The target was the U2 snRNP-associated SURP motif-containing protein-like, from Bilateria.

Target sequence: TLCIALVKVVIPTERPLLQLIHRMIEFVVREGPMFEAMIMNREINNPMFRFLFENQSPAHVYYRWRLYSILQGETPTRWRTDEFRMFKNGSWWRPPPINPYLQGMPEELAPQVEHHIPKKGQLSE

Starting minibinder sequence: MIDEELEEFAKSSKFYKKAFKKYAKVFRKFKSVEEIKEFLEEAKKEASKEDDEESKLLIEFLNVMEFILNNGDIKLEYFRSLLDESEEEDN

Computed backbone of the complex, before any changes:
Amino acid sequence: TLCIALVKVVIPTERPLLQLIHRMIEFVVREGPMFEAMIMNREINNPMFRFLFENQSPAHVYYRWRLYSILQGETPTRWRTDEFRMFKNGSWWRPPPINPYLQGMPEELAPQVEHHIPKKGQLSE
Amino acid sequence: MIDEELEEFAKSSKFYKKAFKKYAKVFRKFKSVEEIKEFLEEAKKEASKEDDEESKLLIEFLNVMEFILNNGDIKLEYFRSLLDESEEEDN
Repeated sequence: TLCIALVKVVIPTERPLLQLIHRMIEFVVREGPMFEAMIMNREINNPMFRFLFENQSPAHVYYRWRLYSILQGETPTRWRTDEFRMFKNGSWWRPPPINPYLQGMPEELAPQVEHHIPKKGQLSE
Repeated sequence: MIDEELEEFAKSSKFYKKAFKKYAKVFRKFKSVEEIKEFLEEAKKEASKEDDEESKLLIEFLNVMEFILNNGDIKLEYFRSLLDESEEEDN
């Protein structure tokens, strides 16, 4: 039986959550992947960080995708939109569309991540 | 406020990086989740023999690894990719 798992990425609309997710990614990129693990251990009962624990929630899916995207050198405003596999033999992922005309979205909530992102090369050198 | 909380967590980050690199080779060599969980329990028992801050951080790290193993969807695959990178890189 074929695995047909497809993870559809949807950008959260709740601005405080989106801001927290983006700040969390900035710190994970800066400090390395174990920073995430440390937060999970220390904040397991904190609702503010619940998105790290609810693996099936849209917020968790977005967090995971955006972190991967930034580590691959994509930016908060430009990323691949074709479906891809994030991990060898893993699920297919469908990124959110990039459509500034349909969103009508200027940079009013411009992510703060772009100017703090180290590239993935820091981890693979 | 959020920045201050995250910066405070970042102070422990170096220890967690060291611990993860140390245990990455262990995770790669086990053939089942149960073997890893048994190893984690033994490592926690050894760490519990001391009462210093480093031992407390190690126990915290080991609990996080156990949590990840129990929730092995996207997170397990992410951490396994880090095992591959950690083995090739020592920075």

All structures and binding outcomes described here were predicted from models of the target–binder complex rather than measured.

The first variant, F20L + D73Y + Y78W, ranked about the same as the starting binder. In the binder's first helix, the smaller L20 only grazed target M34, against which the phenylalanine had rested. In helix 4, W78 kept the contact with target P33 and extended to A37, while loop position 73 made no lasting contact with either side chain. A small loss and a small gain may have cancelled, and the starting design remained the running best.

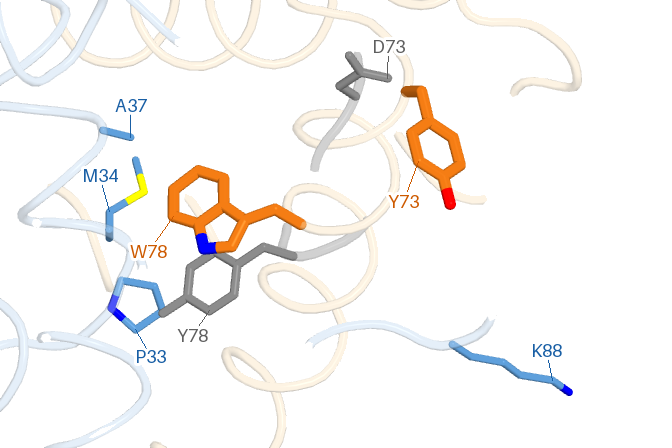
Y78W and D73Y near target P33, M34, A37 and K88, with the old binder laid onto the new pose, old side chains in gray, new ones in orange and target residues in blue. Dashes in these pictures mark polar contacts in a single prediction; only those that persist from model to model count as bonds in the text.

L6Q + E60M + F67L was predicted to weaken binding. Binder L6, in helix 1, had sat among target R23, M24, F27, F35 and F49, a largely nonpolar setting ill suited to glutamine. In helix 3, E60 had formed a salt bridge with target R42, which methionine cannot do, and F67 had lain against target M40. The variant could not be placed reliably on the target, and any of these mutations might have been responsible.

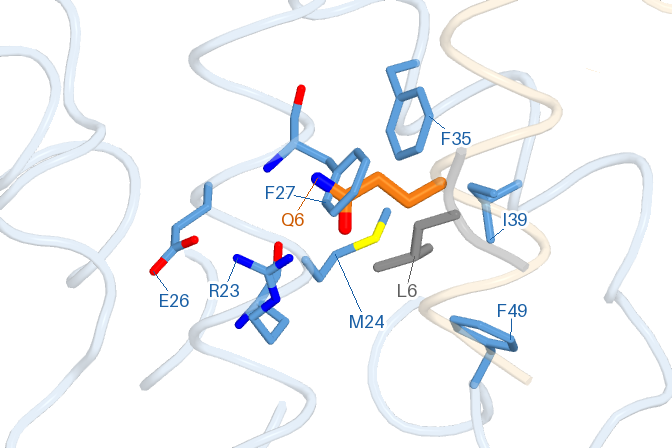
L6Q beside target R23, M24, E26, F27, F35, I39 and F49, with the variant laid onto the earlier design's pose.

With Y78V alone, predicted affinity rose. The tyrosine had touched target P33, whereas valine had no persistent partner, and binder E60 now lay more closely against target R42. An aromatic ring at position 78 thus appeared dispensable, although the contacts did not clearly explain the gain. This variant became the running best.

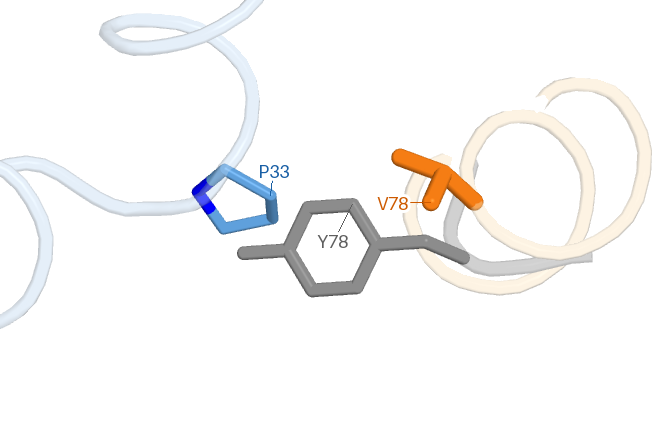
Y78V near target P33, with the old binder laid onto the new pose.

L6V + M65Y ranked far worse. Binder L6 had contacted target R23, M24, F27 and F35, and M65 in helix 3 had met target M34; the variant had no dependable binding geometry. Valine is shorter than leucine and less favorable in a helix, so it may have supported this nonpolar patch poorly, but its effect could not be separated from that of the tyrosine.

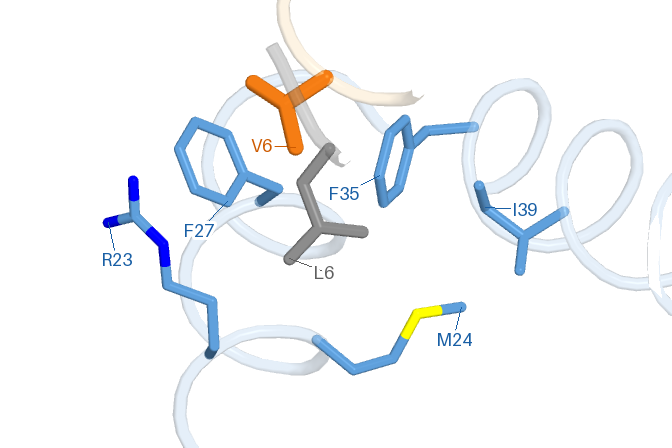
L6V with target R23, M24, F27, F35 and I39.

I2L + F9L + S12K was expected to enhance affinity and was carried forward. In helix 1, L9 retained target F35, M38 and I39 but gave up the charged R42 and E43. K12 stayed against target M38 without the serine's hydrogen bond to R42, and L2, in the N-terminal loop, only brushed target L20 and F49. The binder shifted, bringing its A10, S13 and K17 against target F35, M38 and M34, respectively, while its L6 left R23 and M24. This reseating on the nonpolar surface plausibly underlay the gain, which could not be assigned to one mutation.

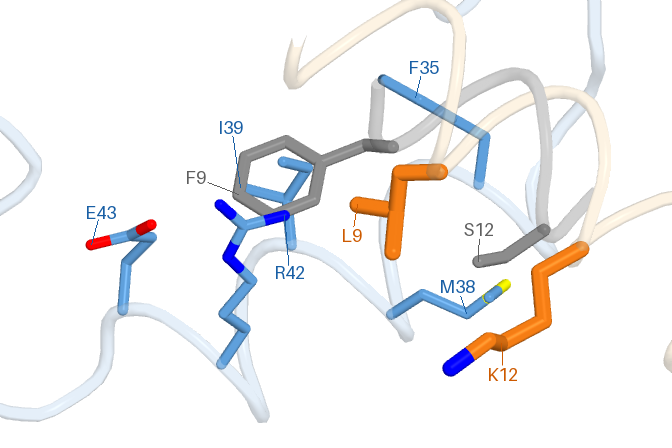
F9L and S12K with target F35, M38, I39, R42 and E43.

Predicted affinity fell sharply with Y16W + F67Y. In helix 1, W16 kept target M38 but lost M34, and in helix 3, Y67 kept target I44 but lost M40 and N41. The contacts newly made by binder A10, S13 and K17 also disappeared. The larger side chains may have prevented the helices from settling closely against the target's methionines.

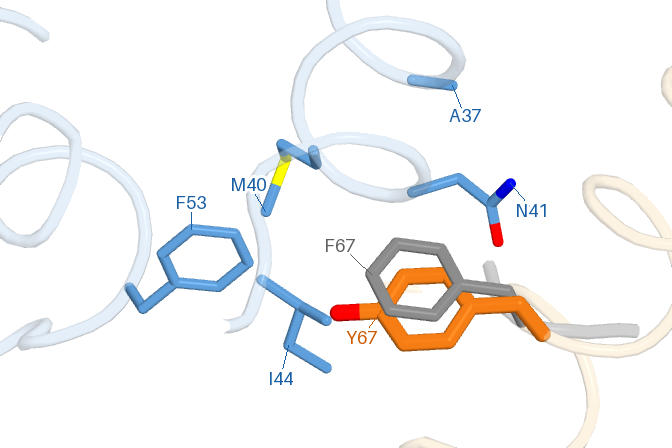
F67Y with target A37, M40, N41, I44 and F53.

Y16M + K17R was predicted to strengthen binding and became the running best. Binder M16 covered target M34 and M38, as the tyrosine had, but with a slimmer, more flexible side chain. R17 preserved the lysine's contact with target M34 and its hydrogen bond to the E31 backbone, and added a salt bridge with E31. Either the adaptable methionine or the charge pairing could have helped, despite binder K12 moving near the similarly charged target R42.

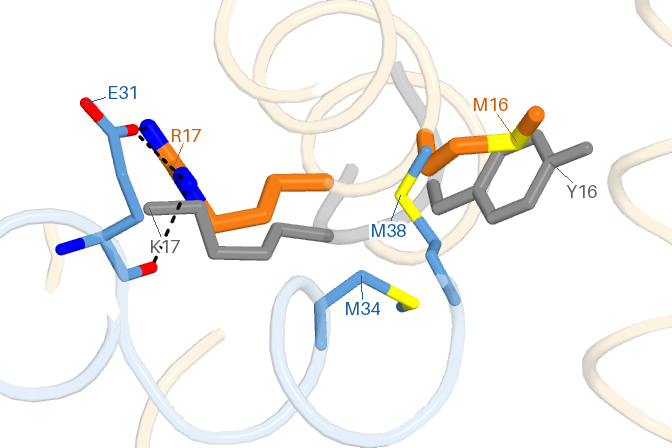
K17R and Y16M with target E31, M34 and M38.

L2I + A10R ranked worse, even though the restored I2 sat more firmly against target L20, M48 and F49. Binder A10 had nestled among target F27, E31 and F35; arginine lost F35 and brought a positive charge near target R30. The salt bridge from binder E7 to R30 broke, and binder M16 left target M34. Crowding and repulsion at position 10 offered a plausible, though not isolated, cause.

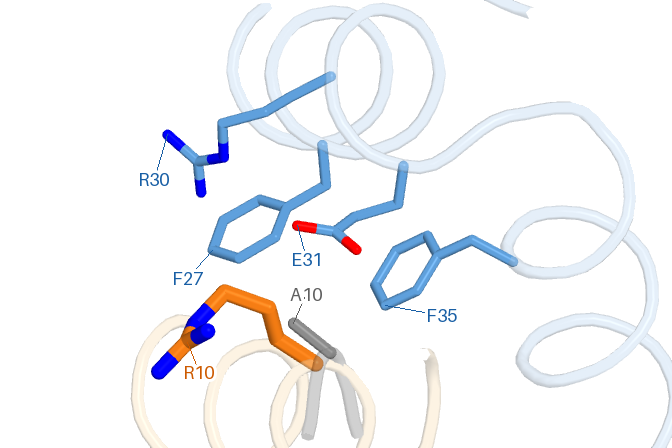
A10R with target F27, R30, E31 and F35.

The single mutation K12R was predicted to diminish binding. Both side chains placed a positive charge from helix 1 close to target R42, and no other contact changed. The bulkier guanidinium group may have been harder to accommodate there, but the contacts themselves did not account for the difference.

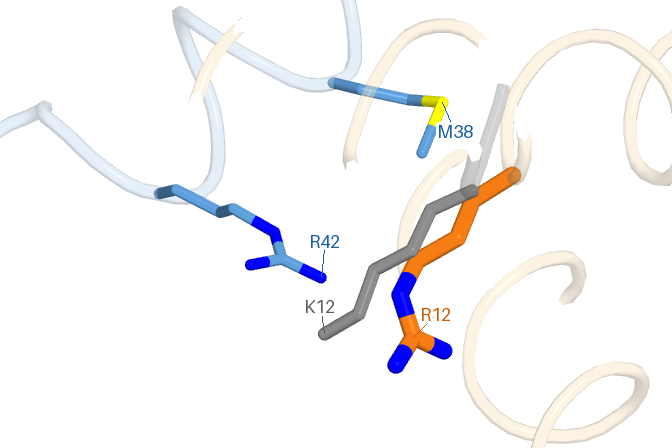
K12R with target M38 and R42.

K14T + M65Y + L82I left predicted affinity essentially unchanged, and the running best was retained. Threonine removed the salt bridge from binder position 14, in helix 1, to target E31, although binder S13 gained a hydrogen bond to that glutamate. Y65 lost target M34, and I82 in helix 4 kept M34 but lost P33. The tolerance of M65Y here pointed toward L6V as the source of the earlier large loss, with the caveat that the surrounding sequence differed.

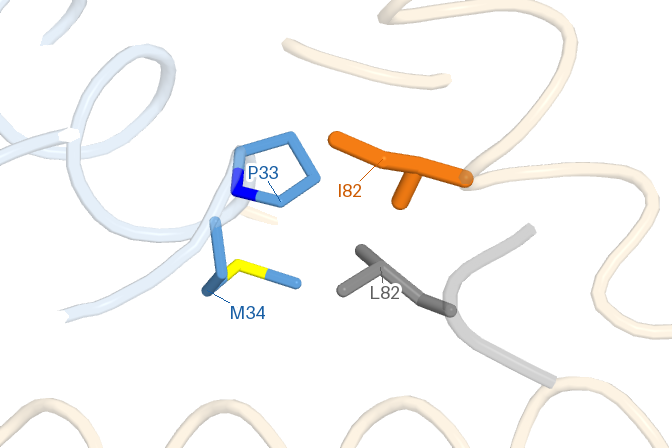
L82I with target P33 and M34.

S81A also ranked level with the running best and was not adopted. The serine in helix 4 had no regular partner, whereas alanine touched target P33, and binder F61 gained target M34. As with Y78W, additional contact in the P33 region brought no evident benefit.

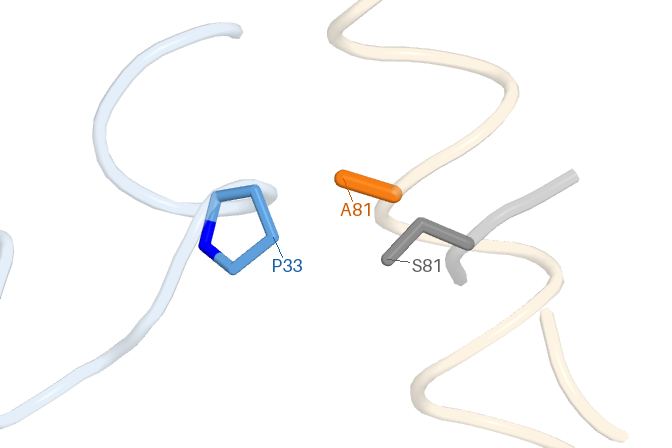
S81A with target P33.

A10R + R17Y was expected to reduce affinity greatly. Binder R10 again lost target F35. Y17 lay against target E31 and M34 and hydrogen-bonded to the backbone of both, but being neutral it could not keep the salt bridge with E31. Those backbone bonds apparently did not offset the lost charge pair, the bulk at position 10, or the two together.

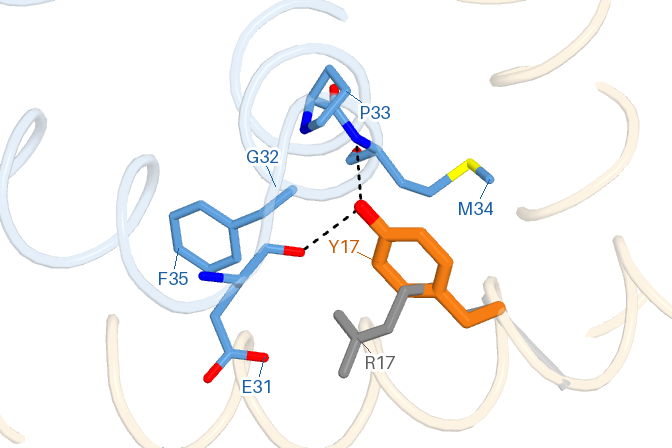
R17Y with target E31, G32, P33, M34 and F35.

A10R + N63D + L82E likewise ranked far worse. Binder R10 exchanged contact with target F35 for proximity to the positive R30, while binder E7 lost both F27 and its salt bridge with R30. In helix 3, D63 skimmed target N41 much as asparagine had, and in helix 4 the charged E82 abandoned target M34 and scarcely reached P33. Every variant containing A10R had fared poorly, suggesting a need for a small residue there, although the mutation was never tested alone.

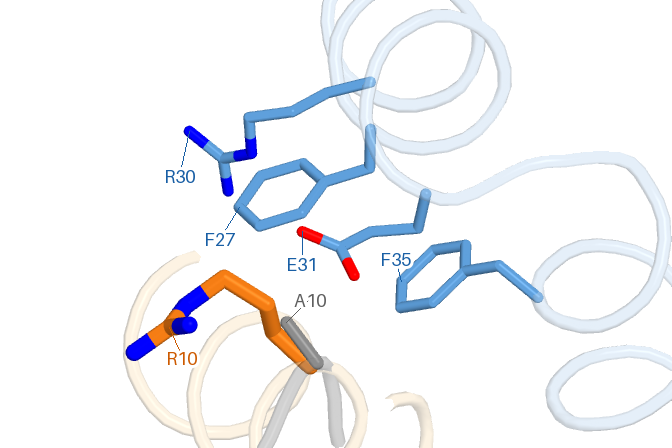
A10R with target F27, R30, E31 and F35.

S13A made no appreciable difference to predicted affinity and was not kept. Alanine rested against target F35 just as serine had, amid minor rearrangements that included binder L9 leaving F35 and binder R17 settling against target E31. The hydroxyl group at this helix 1 position therefore seemed unnecessary.

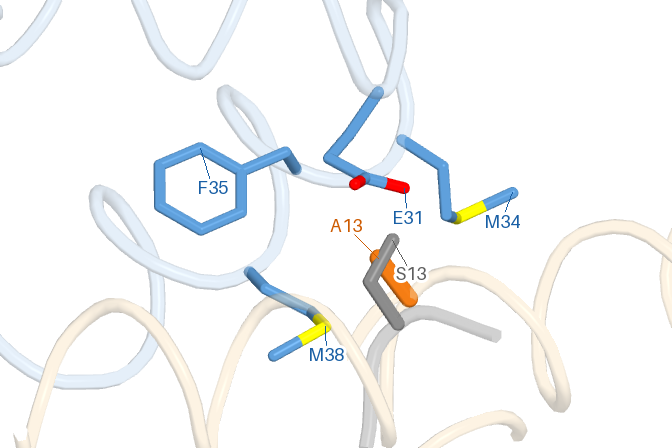
S13A with target E31, M34, F35 and M38.

K14R was predicted to boost binding and became the running best. Arginine maintained the salt bridge with target E31 despite approaching the positive R30. Binder M1 gained target F49, whereas binder L6 and L9 lost F35 and binder R17 lost its own salt bridge with E31. The guanidinium group may have paired with the glutamate more effectively than lysine did, but these mixed changes left the explanation uncertain.

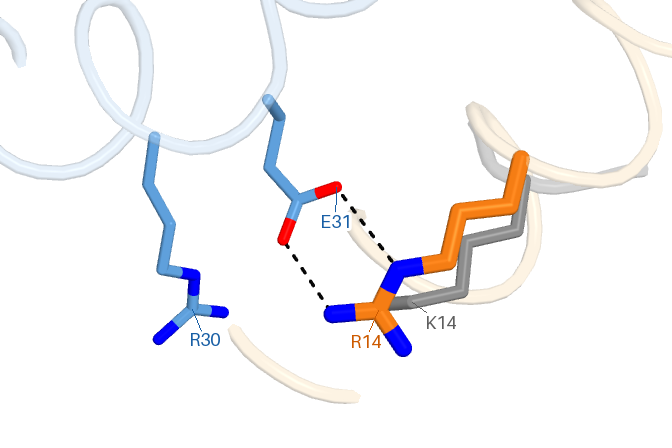
K14R with target R30 and E31.

With L6F + L82I, predicted affinity fell. Binder L6 had by this stage contacted only target F27, and phenylalanine extended to R23, M24, F35 and F49 as well. Neither leucine nor isoleucine at binder position 82 engaged the target consistently. The broader contact thus gave no explanation for the decline.

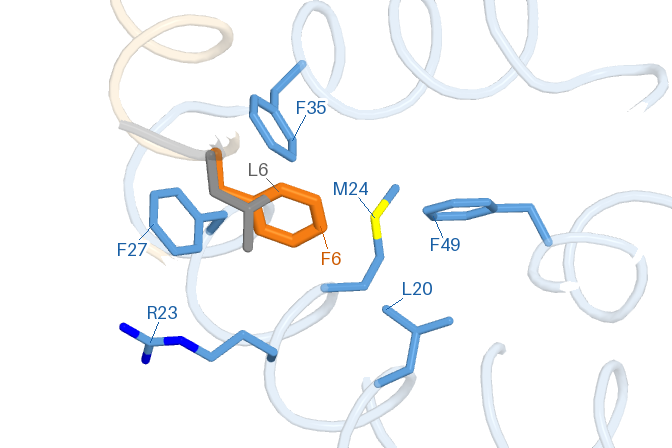
L6F with target L20, R23, M24, F27, F35 and F49.

L9W + M16W + V64Y was predicted to weaken binding substantially. Binder W9 lost target M38 and lay against I39, R42 and E43, while W16 kept M34 and M38 and added N41. In helix 3, Y64 retained target A37 but lost M38 and N41. The binder shifted, and its M65 and F67 parted from target M34 and M40. Enlarging these neighbors of M38 together probably overfilled the interface.

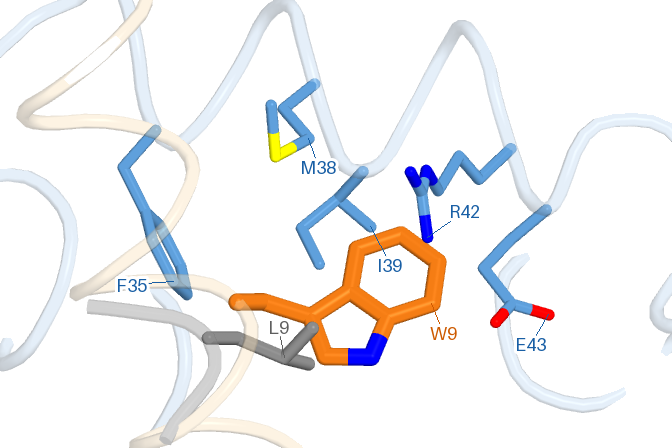
L9W with target F35, M38, I39, R42 and E43.

L6F on its own ranked about the same as the running best and was not adopted. The ring again reached target R23, M24, F27, F35 and F49, and binder R17 recovered its salt bridge with target E31. Phenylalanine was therefore tolerated without benefit. The earlier decline seemed to involve L82I, alone or in combination with L6F, perhaps through an effect within the binder.

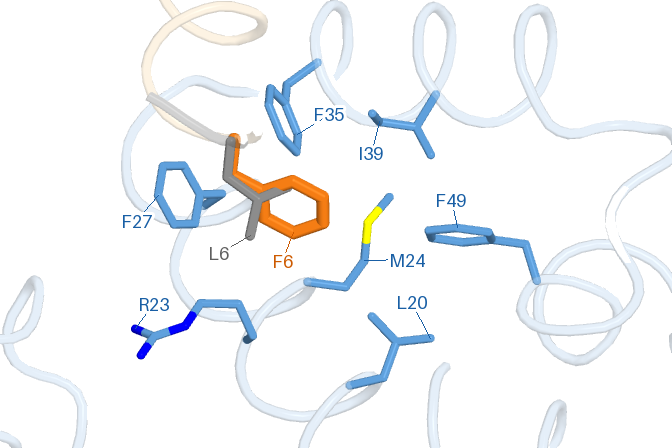
L6F with target L20, R23, M24, F27, F35, I39 and F49.

The best design overall was the K14R variant, carrying I2L + F9L + S12K + K14R + Y16M + K17R + Y78V. It ranked far better than the starting binder, and its interface was modelled with confidence.

Final sequence: MLDEELEELAKKSRFMRKAFKKYAKVFRKFKSVEEIKEFLEEAKKEASKEDDEESKLLIEFLNVMEFILNNGDIKLEVFRSLLDESEEEDN

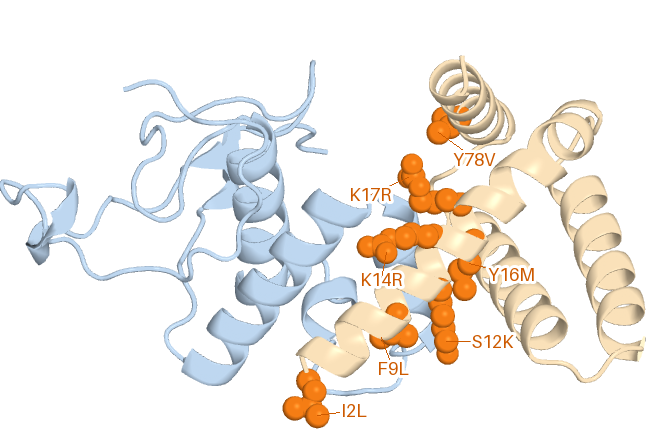
The final complex, with the target in pale blue, the binder in pale orange and side chains that differ from the start as orange spheres.

Taken together, the predictions favored a binder whose first and third helices fitted closely against the target's nonpolar surface at F27, M34, F35, A37, M38 and M40. On the binder, this meant leucine or phenylalanine at position 6, small residues at 10 and 13, moderately sized hydrophobic side chains at L9, M16 and V64, and the retained F20 and F67. Around this core, the favored design paired binder D3, E7, R14 and E60 with target R23, R30, E31 and R42, respectively, and kept arginine at 17 beside target M34. Helix 4 needed little contact with the target, and valine was preferred to tyrosine at 78.

The predictions disfavored arginine in place of lysine at binder position 12. Less certainly, because the mutations came in combinations, they argued against glutamine or valine at 6, arginine at 10, tryptophan at 9 or 16, and tyrosine at 17, 64 or 67. Added bulk and additional contacts did not in themselves raise predicted affinity; the models favored side chains that appeared to let the helices sit closely, supported by complementary charges at the edges.